# Side-chain changes in a minibinder for a bacterial DNA-binding protein

The starting design is a helical minibinder of 85 residues: MEEEIKTAKELKKKFEELYEKAKNIPEAKMIIEKVQNFLSTISIIIMKLEQYPDPSPQKQQALINWIVLLQKDVKSNFSELERLI

Its target is a DNA-binding protein from Alphaproteobacteria, or possibly one domain of it: MSVRPPRNISSNSAGTSPPNALDMEIMAEMAAALGRAGEKVEQTLEKLGAAPEAERTAHLKAAARAVHAYFIQRELCGLRNHDDAVRHYGIPRSVLVRLGAV

Structure prediction before any mutation:
């Protein structure tokens, strides 16, 4: 009869061997993804602000996608007050109304 | 990180004061729960940084930035809580 280690033992007993460098790496990856998403919001809003009128719709769509992804990442990181993010990045209403189109 | 730990302690102390004033206000209940969750998450991140003593500078900065964003959400909720008191 083969002995099959229960999957639950590693999760239950890991507290005495502290969550290790792997758990830290997962949290750091989440934090890094949050930072990258915020940078993308800044980049797309900068390009929107500099865009000629003929390119404005494409830049609005790109900014809306970036903001949508950023809000999702914020929620995964436990951040729920998106009004603070709107104020911080200066997200225009023209971008916010397009979030439903993503 | 010393500044973020100091801020975390200050926010926890301020929340204890606000909680005593707001705990019996029904409209404050959801805000109180949100702040409790934010403070718990901040504590977990700080604990992980202390448990893993040599994160790369990039990893450490990303986690510190996450703490800073959580602390901004706490302060925003403090303002809302104070309006109810």
């Amino acid at each position: 009869m083969s002995v099959r280690p229960p999957r639950n033992i590693s999760s239950n007993s890991a507290g005495t061997s502290p969550p290790n460098a792997l758990d830290m790496e997962i949290m750091a990856e989440m934090a890094a993804a949050l930072g990258r998403a915020g940078e993308k919001v800044e980049q797309t809003l900068e390009k929107l602000g500099a865009a000629p009128e003929a390119e404005r719709t494409a830049h609005l769509k790109a900014a809306a996608r970036a903001v949508h992804a950023y809000f999702i990442q914020r929620e995964l990181c436990g951040l729920r007050n998106h009004d603070d993010a709107v104020r911080h990045y200066g997200i225009p209403r023209s971008v916010l109304v397009r979030l439903g189109a993503v | 990180m010393e500044e973020e730990i100091k801020t975390a302690k200050e926010l926890k102390k301020k929340f204890e004061e606000l909680y005593e004033k707001a705990k019996n206000i029904p409209e404050a209940k959801m805000i109180i729960e949100k702040v409790q969750n934010f403070l718990s998450t901040i504590s977990i991140i700080i604990m992980k940084l202390e448990q893993y003593p040599d994160p790369s500078p990039q990893k450490q900065q990303a986690l510190i930035n996450w703490i800073v964003l959580l602390q901004k959400d706490v302060k925003s909720n403090f303002s809302e809580l104070e309006r109810l008191i």

All structures and effects on binding described here are computed, not measured.

The binder faces the target with helix 2, helix 3 and the loop between them. Its Ile45, Leu49, Tyr52, Pro55, Ala62, Leu63 and Trp66 lie along a target helix rich in methionine and alanine, while its Leu69 and Leu70 meet Leu79 in a target loop. Binder Lys48, Lys59 and Asp73 form salt bridges with target Asp23, Glu25 and Arg74, respectively.

Each step makes changes to the running best, the highest-scoring binder up to that point.

## Step 1: Tyr52Met

Problem: Can methionine stand in for the tyrosine in the binder's loop?

Solution: Tyr52Met scores far below the starting design. The tyrosine rests against target Ala21 and Met24, whereas the variant cannot be placed on the target reliably. A flexible chain may be a poor substitute for a broad, rigid ring.

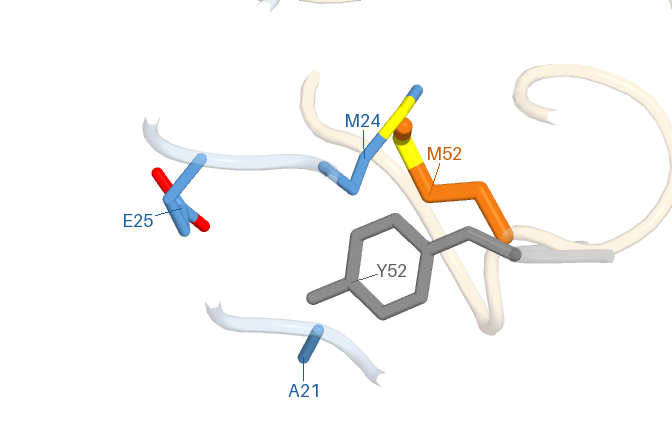
Tyr52Met laid onto the earlier pose near target Ala21, Met24 and Glu25, with the old side chain gray, the new one orange and target residues blue. Dashes in these pictures mark polar contacts in a single prediction; some don't hold up in repeat predictions, and the text doesn't count them.

## Step 2: Trp66Glu

Problem: What happens when a tryptophan in binder helix 3 becomes glutamate?

Solution: With Trp66Glu, the design scores far below the running best. Tryptophan touches target Met27, Met30, Ala31 and Cys77, and hydrogen-bonds to the Cys77 backbone. Glutamate yields no dependable model of the complex, plausibly because it brings a charge to a largely nonpolar patch.

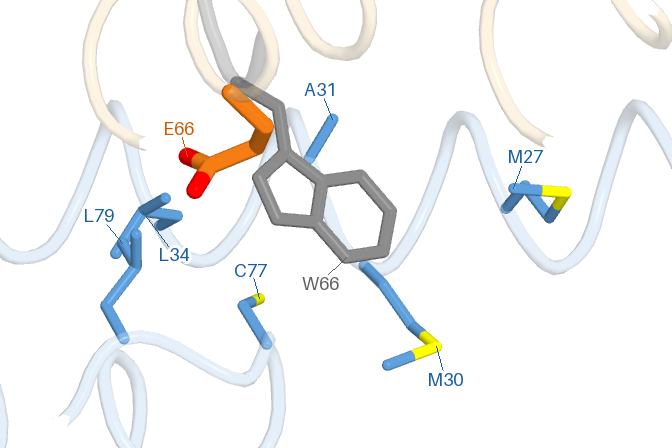
Trp66Glu laid onto the earlier pose, with target Met27, Met30, Ala31 and Cys77.

## Step 3: Trp66Tyr and Asp73Met

Problem: How does helix 3 fare with a smaller aromatic residue and a methionine in place of an acid?

Solution: The pair scores far below the running best. Binder Asp73 ordinarily pairs with target Arg74 and hydrogen-bonds to the Arg80 backbone, though it also lies near the like-charged Asp84. Methionine cannot replace those bonds, and tyrosine covers less surface than tryptophan. No convincing arrangement emerges, and either change could be responsible.

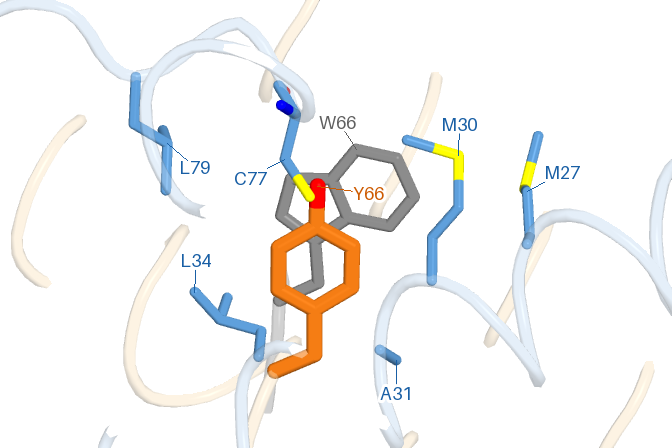
Trp66Tyr beside target Met27, Met30, Ala31 and Cys77.

## Step 4: Tyr52Gln and Trp66Leu

Problem: Can glutamine and leucine take over from these aromatic residues?

Solution: This variant scores far below the starting design, which remains the running best. The rings that met target Met24 and Met27 are gone, and the binder's position becomes uncertain. Lost packing is a likely cause, but the effects of the changes cannot be separated.

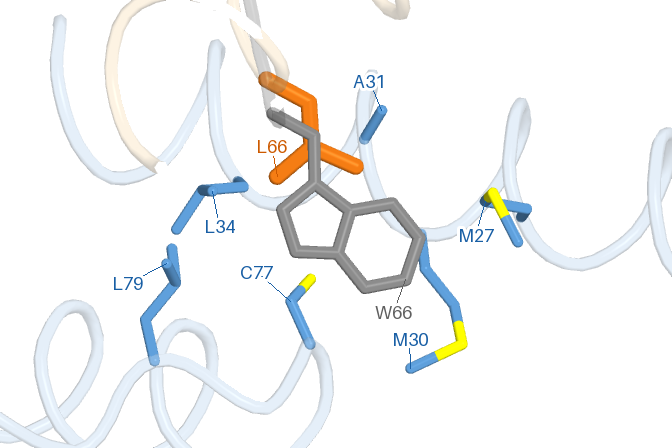
Trp66Leu among target Met27, Ala31, Leu34 and Cys77.

## Step 5: Phe38Asn and Ile44Arg

Problem: What follows when two hydrophobic residues in helix 2 turn polar?

Solution: Together they score far above the running best, and both are carried forward. Binder Phe38 only grazes target Gly78, whereas Asn38 hydrogen-bonds to its backbone. Arg44, like the isoleucine it replaces, just brushes target Met27. Elsewhere, binder Lys34 gains contact with target Arg80, and binder Lys48 leaves Met27. The new hydrogen bond may help, as may exposing less greasy surface, but neither change is tested alone.

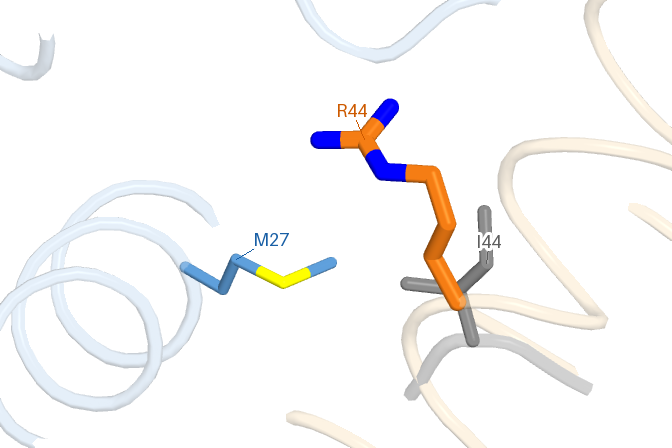
Ile44Arg next to target Met27.

## Step 6: Pro55Ile

Problem: How does the binder's loop respond to isoleucine in place of proline?

Solution: Pro55Ile scores above the running best and is kept. In the step 5 design, the proline has no consistent contact with the target. Isoleucine settles against target Met24, while binder Arg44 and Lys48 gain packing against target Met27 and Asp23, respectively. A branched hydrophobic side chain seems to suit the methionine surface.

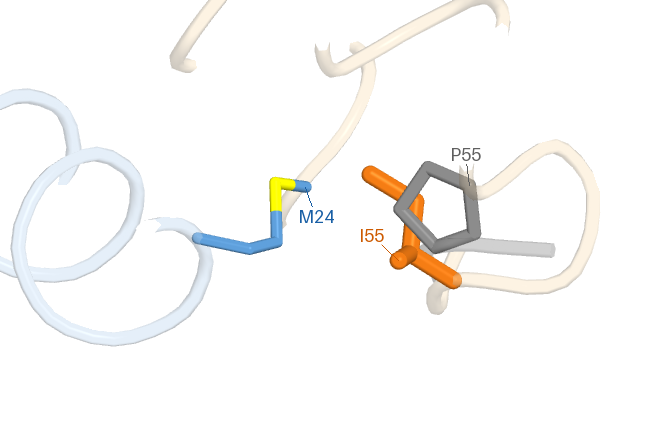
Pro55Ile next to target Met24.

## Step 7: Asn38Val and Leu63Gln

Problem: What if helix 2 trades an amide for a hydrophobic residue while helix 3 does the reverse?

Solution: The result scores far below the running best. Valine cannot make the side-chain hydrogen bond to target Gly78, and glutamine puts a polar group where leucine nestles among target Met24, Met27, Ala28 and Ala31. Either could explain why the model finds no trustworthy placement.

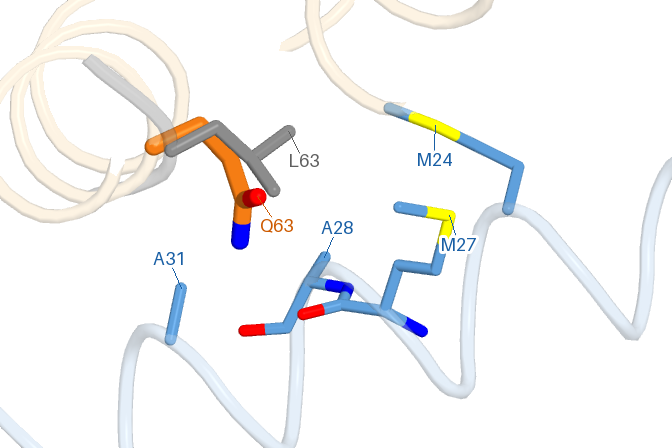
Leu63Gln laid onto the earlier pose, with target Met24, Met27, Ala28 and Ala31.

## Step 8: Trp66Phe and Ser76Thr

Problem: How do two chemically conservative changes in helix 3 fare?

Solution: They score far below the running best. Phenylalanine still touches target Ala31, Leu34 and Cys77, but gives up Met27, Met30 and the backbone hydrogen bond. Threonine exchanges serine's hydrogen bond to target Asn81 for packing there and a bond to target Asp84. Binder Tyr52 also loses its bond to the target Asn20 backbone. The smaller ring looks the likelier cause, though this pair cannot establish that.

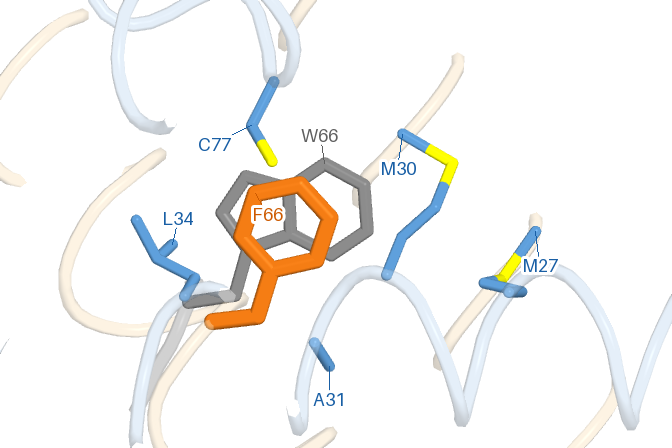
Trp66Phe with target Met27, Met30, Ala31, Leu34 and Cys77.

## Step 9: Ala62Tyr

Problem: What does a large ring do in place of a small helix 3 residue?

Solution: Ala62Tyr scores far below the running best. Alanine touches target Ala31, and tyrosine extends to Ala32 as well. Binder Met47 and Lys48 pick up target Pro19, but binder Trp66 loses target Leu34. The added bulk may disturb the close fit between the helices, so a wider reach need not improve a design.

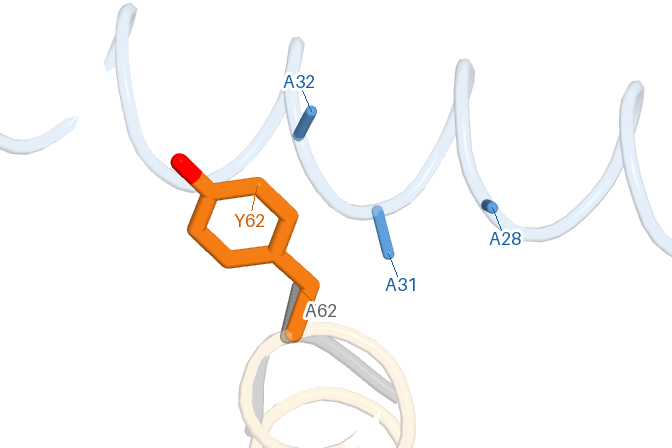
Ala62Tyr facing target Ala28, Ala31 and Ala32.

## Step 10: Tyr52Leu and Ile55Leu

Problem: Can leucine serve at both of these loop positions?

Solution: The double change scores below the running best. Tyr52 lies against target Met24 and hydrogen-bonds to the backbone of Asn20 and Ala21, while Leu52 makes no lasting contact. Leu55 leaves Met24 and only skims target Glu25. Binder Lys48 loses its salt bridge to target Asp23, although binder Lys59 gains one to target Glu29. Poorer coverage of Met24 is a reasonable explanation.

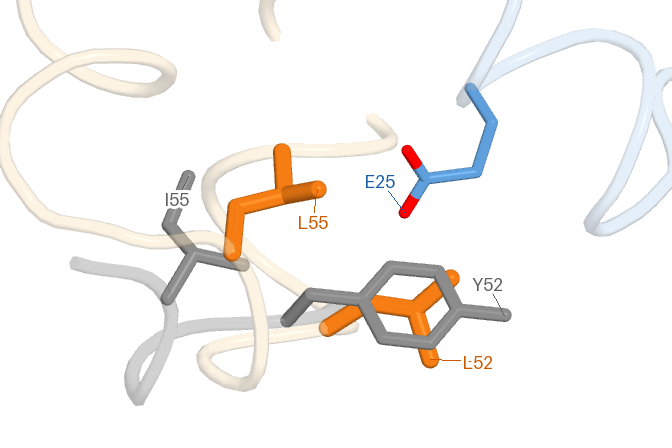
Tyr52Leu and Ile55Leu near target Glu25, with the old binder laid onto the new pose.

## Step 11: Trp66Phe

Problem: What does phenylalanine do at position 66 when binder Ser76 is left alone?

Solution: On its own, Trp66Phe scores far below the running best. The ring again keeps target Ala31, Leu34 and Cys77, misses Met27 and Met30, and lacks the NH that bonds to the Cys77 backbone. This change is therefore enough for a large drop without Ser76Thr, suggesting that aromatic character alone does not satisfy the site.

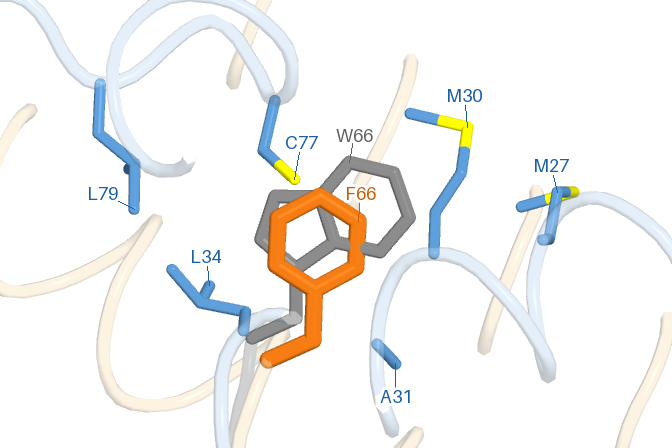
Trp66Phe amid target Met27, Met30, Leu34, Cys77 and Leu79.

## Step 12: Trp66Leu

Problem: How does a branched aliphatic side chain compare at the same position?

Solution: Leucine also scores far below the running best. Of tryptophan's partners, it retains only target Ala31 and Cys77, with no hydrogen bond. Binder Leu49 and Ala62 gain some packing, but the salt bridge from binder Lys48 to target Asp23 disappears. Hydrophobicity apparently cannot make up for tryptophan's reach and its hydrogen-bond donor.

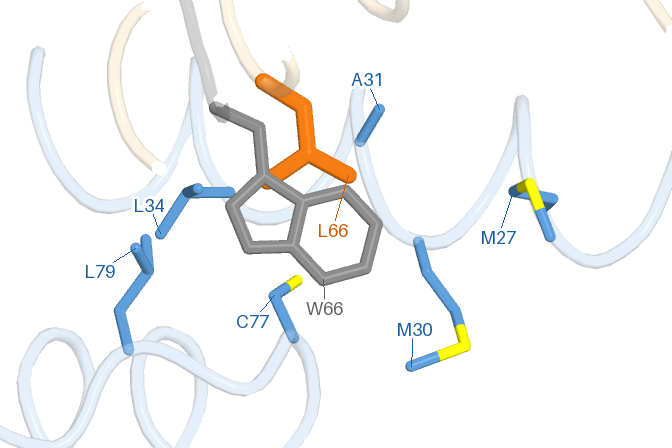
Trp66Leu with target Met27, Met30, Ala31 and Cys77.

## Step 13: Leu69Pro

Problem: What is the effect of proline within helix 3?

Solution: Leu69Pro scores below the running best. Both side chains touch target Leu79, but hydrogen bonds vanish elsewhere, from binder Asn38 to target Gly78 and from binder Ser76 to target Asn81. Proline lacks a backbone NH and tends to bend helices, which may misalign the groups facing this target loop.

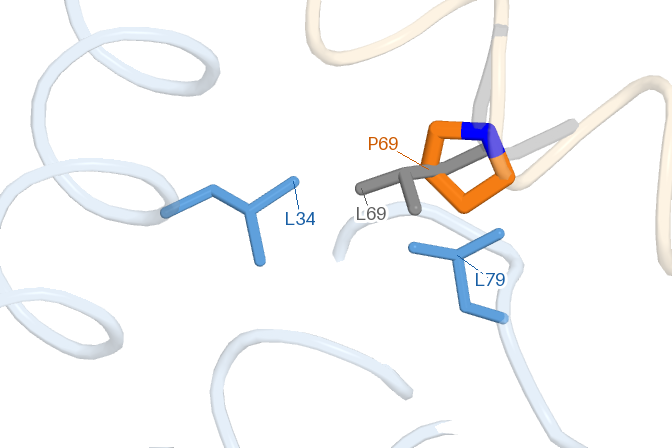
Leu69Pro near target Leu34 and Leu79.

## Step 14: Lys34Arg and Lys48Gly

Problem: What happens when one helix 2 lysine becomes arginine and another becomes glycine?

Solution: This pair scores above the running best, and both changes are retained. Binder Lys34 has no stable contact, while Arg34 leans on target Arg80 despite their like charges. Gly48 gives up lysine's packing and its salt bridge to target Asp23, and only grazes target Pro19 and Met24.

The binder also shifts. Its Arg44 and Ile45 leave target Met27, Arg44 reaches target Pro19 and the Ser17 backbone, and its Met47 meets target Pro18. These new loop contacts may outweigh the losses, though neither change can be credited individually.

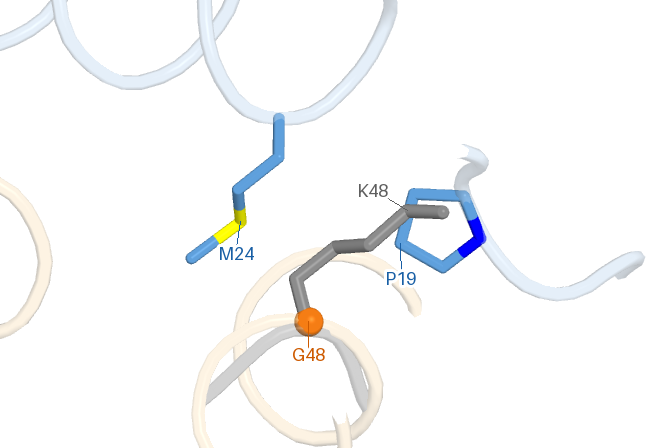
Lys48Gly near target Pro19 and Met24, with the old binder laid onto the new pose.

## Step 15: Gly48Glu and Trp66Leu

Problem: How does the shifted binder respond to glutamate in helix 2 and leucine in helix 3?

Solution: It scores far below the running best. Glu48 rests on target Met24, and Leu66 again reaches only target Ala31 and Cys77. The binder moves once more, shedding its new contacts with target Ser17, Pro18 and Pro19. Given step 12, losing tryptophan could account for the drop, leaving glutamate's role unresolved.

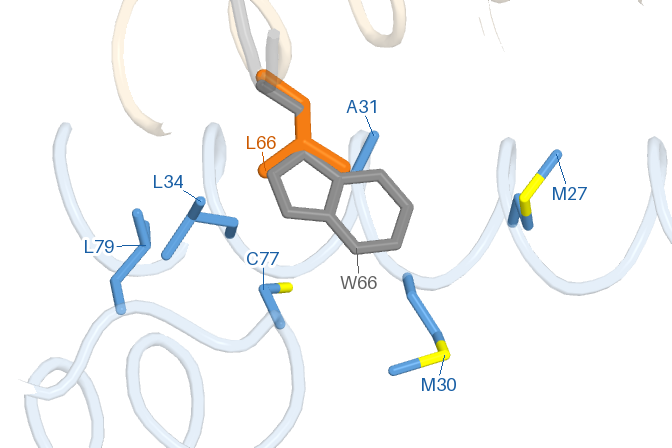
Trp66Leu beside target Met30, Ala31, Leu34 and Cys77.

## Step 16: Glu16Lys and Tyr52Phe

Problem: What comes of reversing a charge in helix 1 and removing the loop tyrosine's hydroxyl?

Solution: The variant scores about level with the running best and is not adopted. Neither residue at binder position 16 touches the target consistently. Phe52 preserves the packing against target Asn20, Ala21 and Met24 without the hydrogen bond to Ala21, and binder Asp73 loses its bond to the target Arg80 backbone. At position 52, the ring appears to matter more than the hydroxyl.

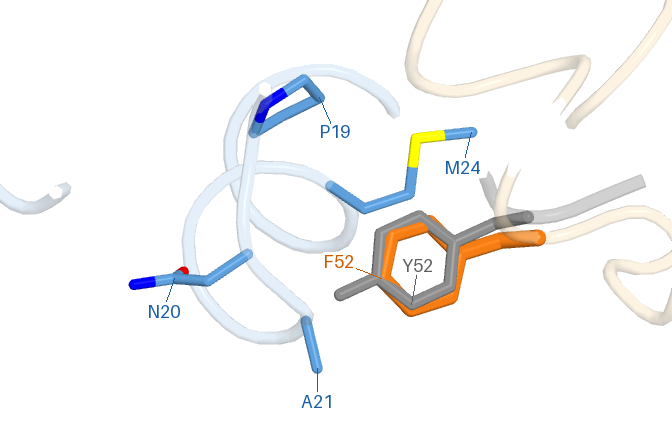
Tyr52Phe with target Pro19, Asn20, Ala21 and Met24.

## Step 17: Gln36Val

Problem: How does valine compare with glutamine at this helix 2 position?

Solution: Gln36Val scores roughly the same as the running best, which stays in place. Neither side chain engages the target steadily. Binder Glu16 and Glu33 gain contacts with target Ile9 and Val3, respectively, to no evident benefit.

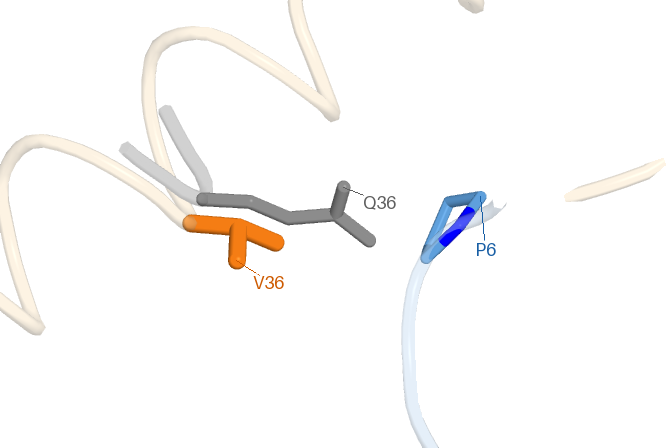
Gln36Val shown with target Pro6.

## The overall best design

The step 14 design ranks highest and scores far above the start, with a confidently predicted interface. It carries Lys34Arg, Phe38Asn, Ile44Arg, Lys48Gly and Pro55Ile.

Its sequence is: MEEEIKTAKELKKKFEELYEKAKNIPEAKMIIERVQNNLSTISRIIMGLEQYPDISPQKQQALINWIVLLQKDVKSNFSELERLI

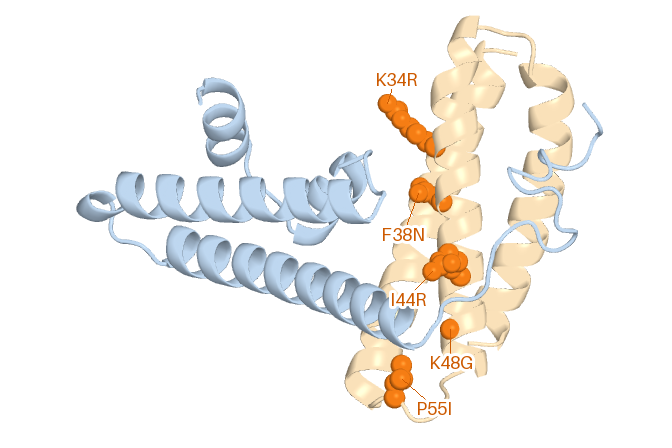
The whole final complex, with the target pale blue, the binder pale orange and side chains that differ from the start as orange spheres.

## What this target wants from a binder

The predictions favor close hydrophobic packing along the target helix from Met24 to Leu34. Tryptophan at binder position 66 is the clearest preference, spanning that surface while bonding to the target Cys77 backbone. Near target Met24, the models favor an aromatic ring at binder position 52, either tyrosine or phenylalanine, and isoleucine at 55. Small Ala62 and nonpolar Leu63 complete this part of the binder, although Leu63 is changed only as part of a pair.

Around that core, the favored design reaches the target's loops. Binder Asn38, Asp73 and Ser76 hydrogen-bond along target Gly78 to Asn81, while binder Leu69 and Leu70 cover target Leu79. Binder Arg44 bonds to target Ser17 and forms a salt bridge with target Asp23. Support for binder Arg34, Asn38, Arg44 and Gly48 comes only from paired changes.

The predictions argue against a smaller or charged residue at binder position 66, losing the ring at 52, a bulky ring at 62 and proline at 69. More tentatively, they favor keeping polar side chains out of position 63.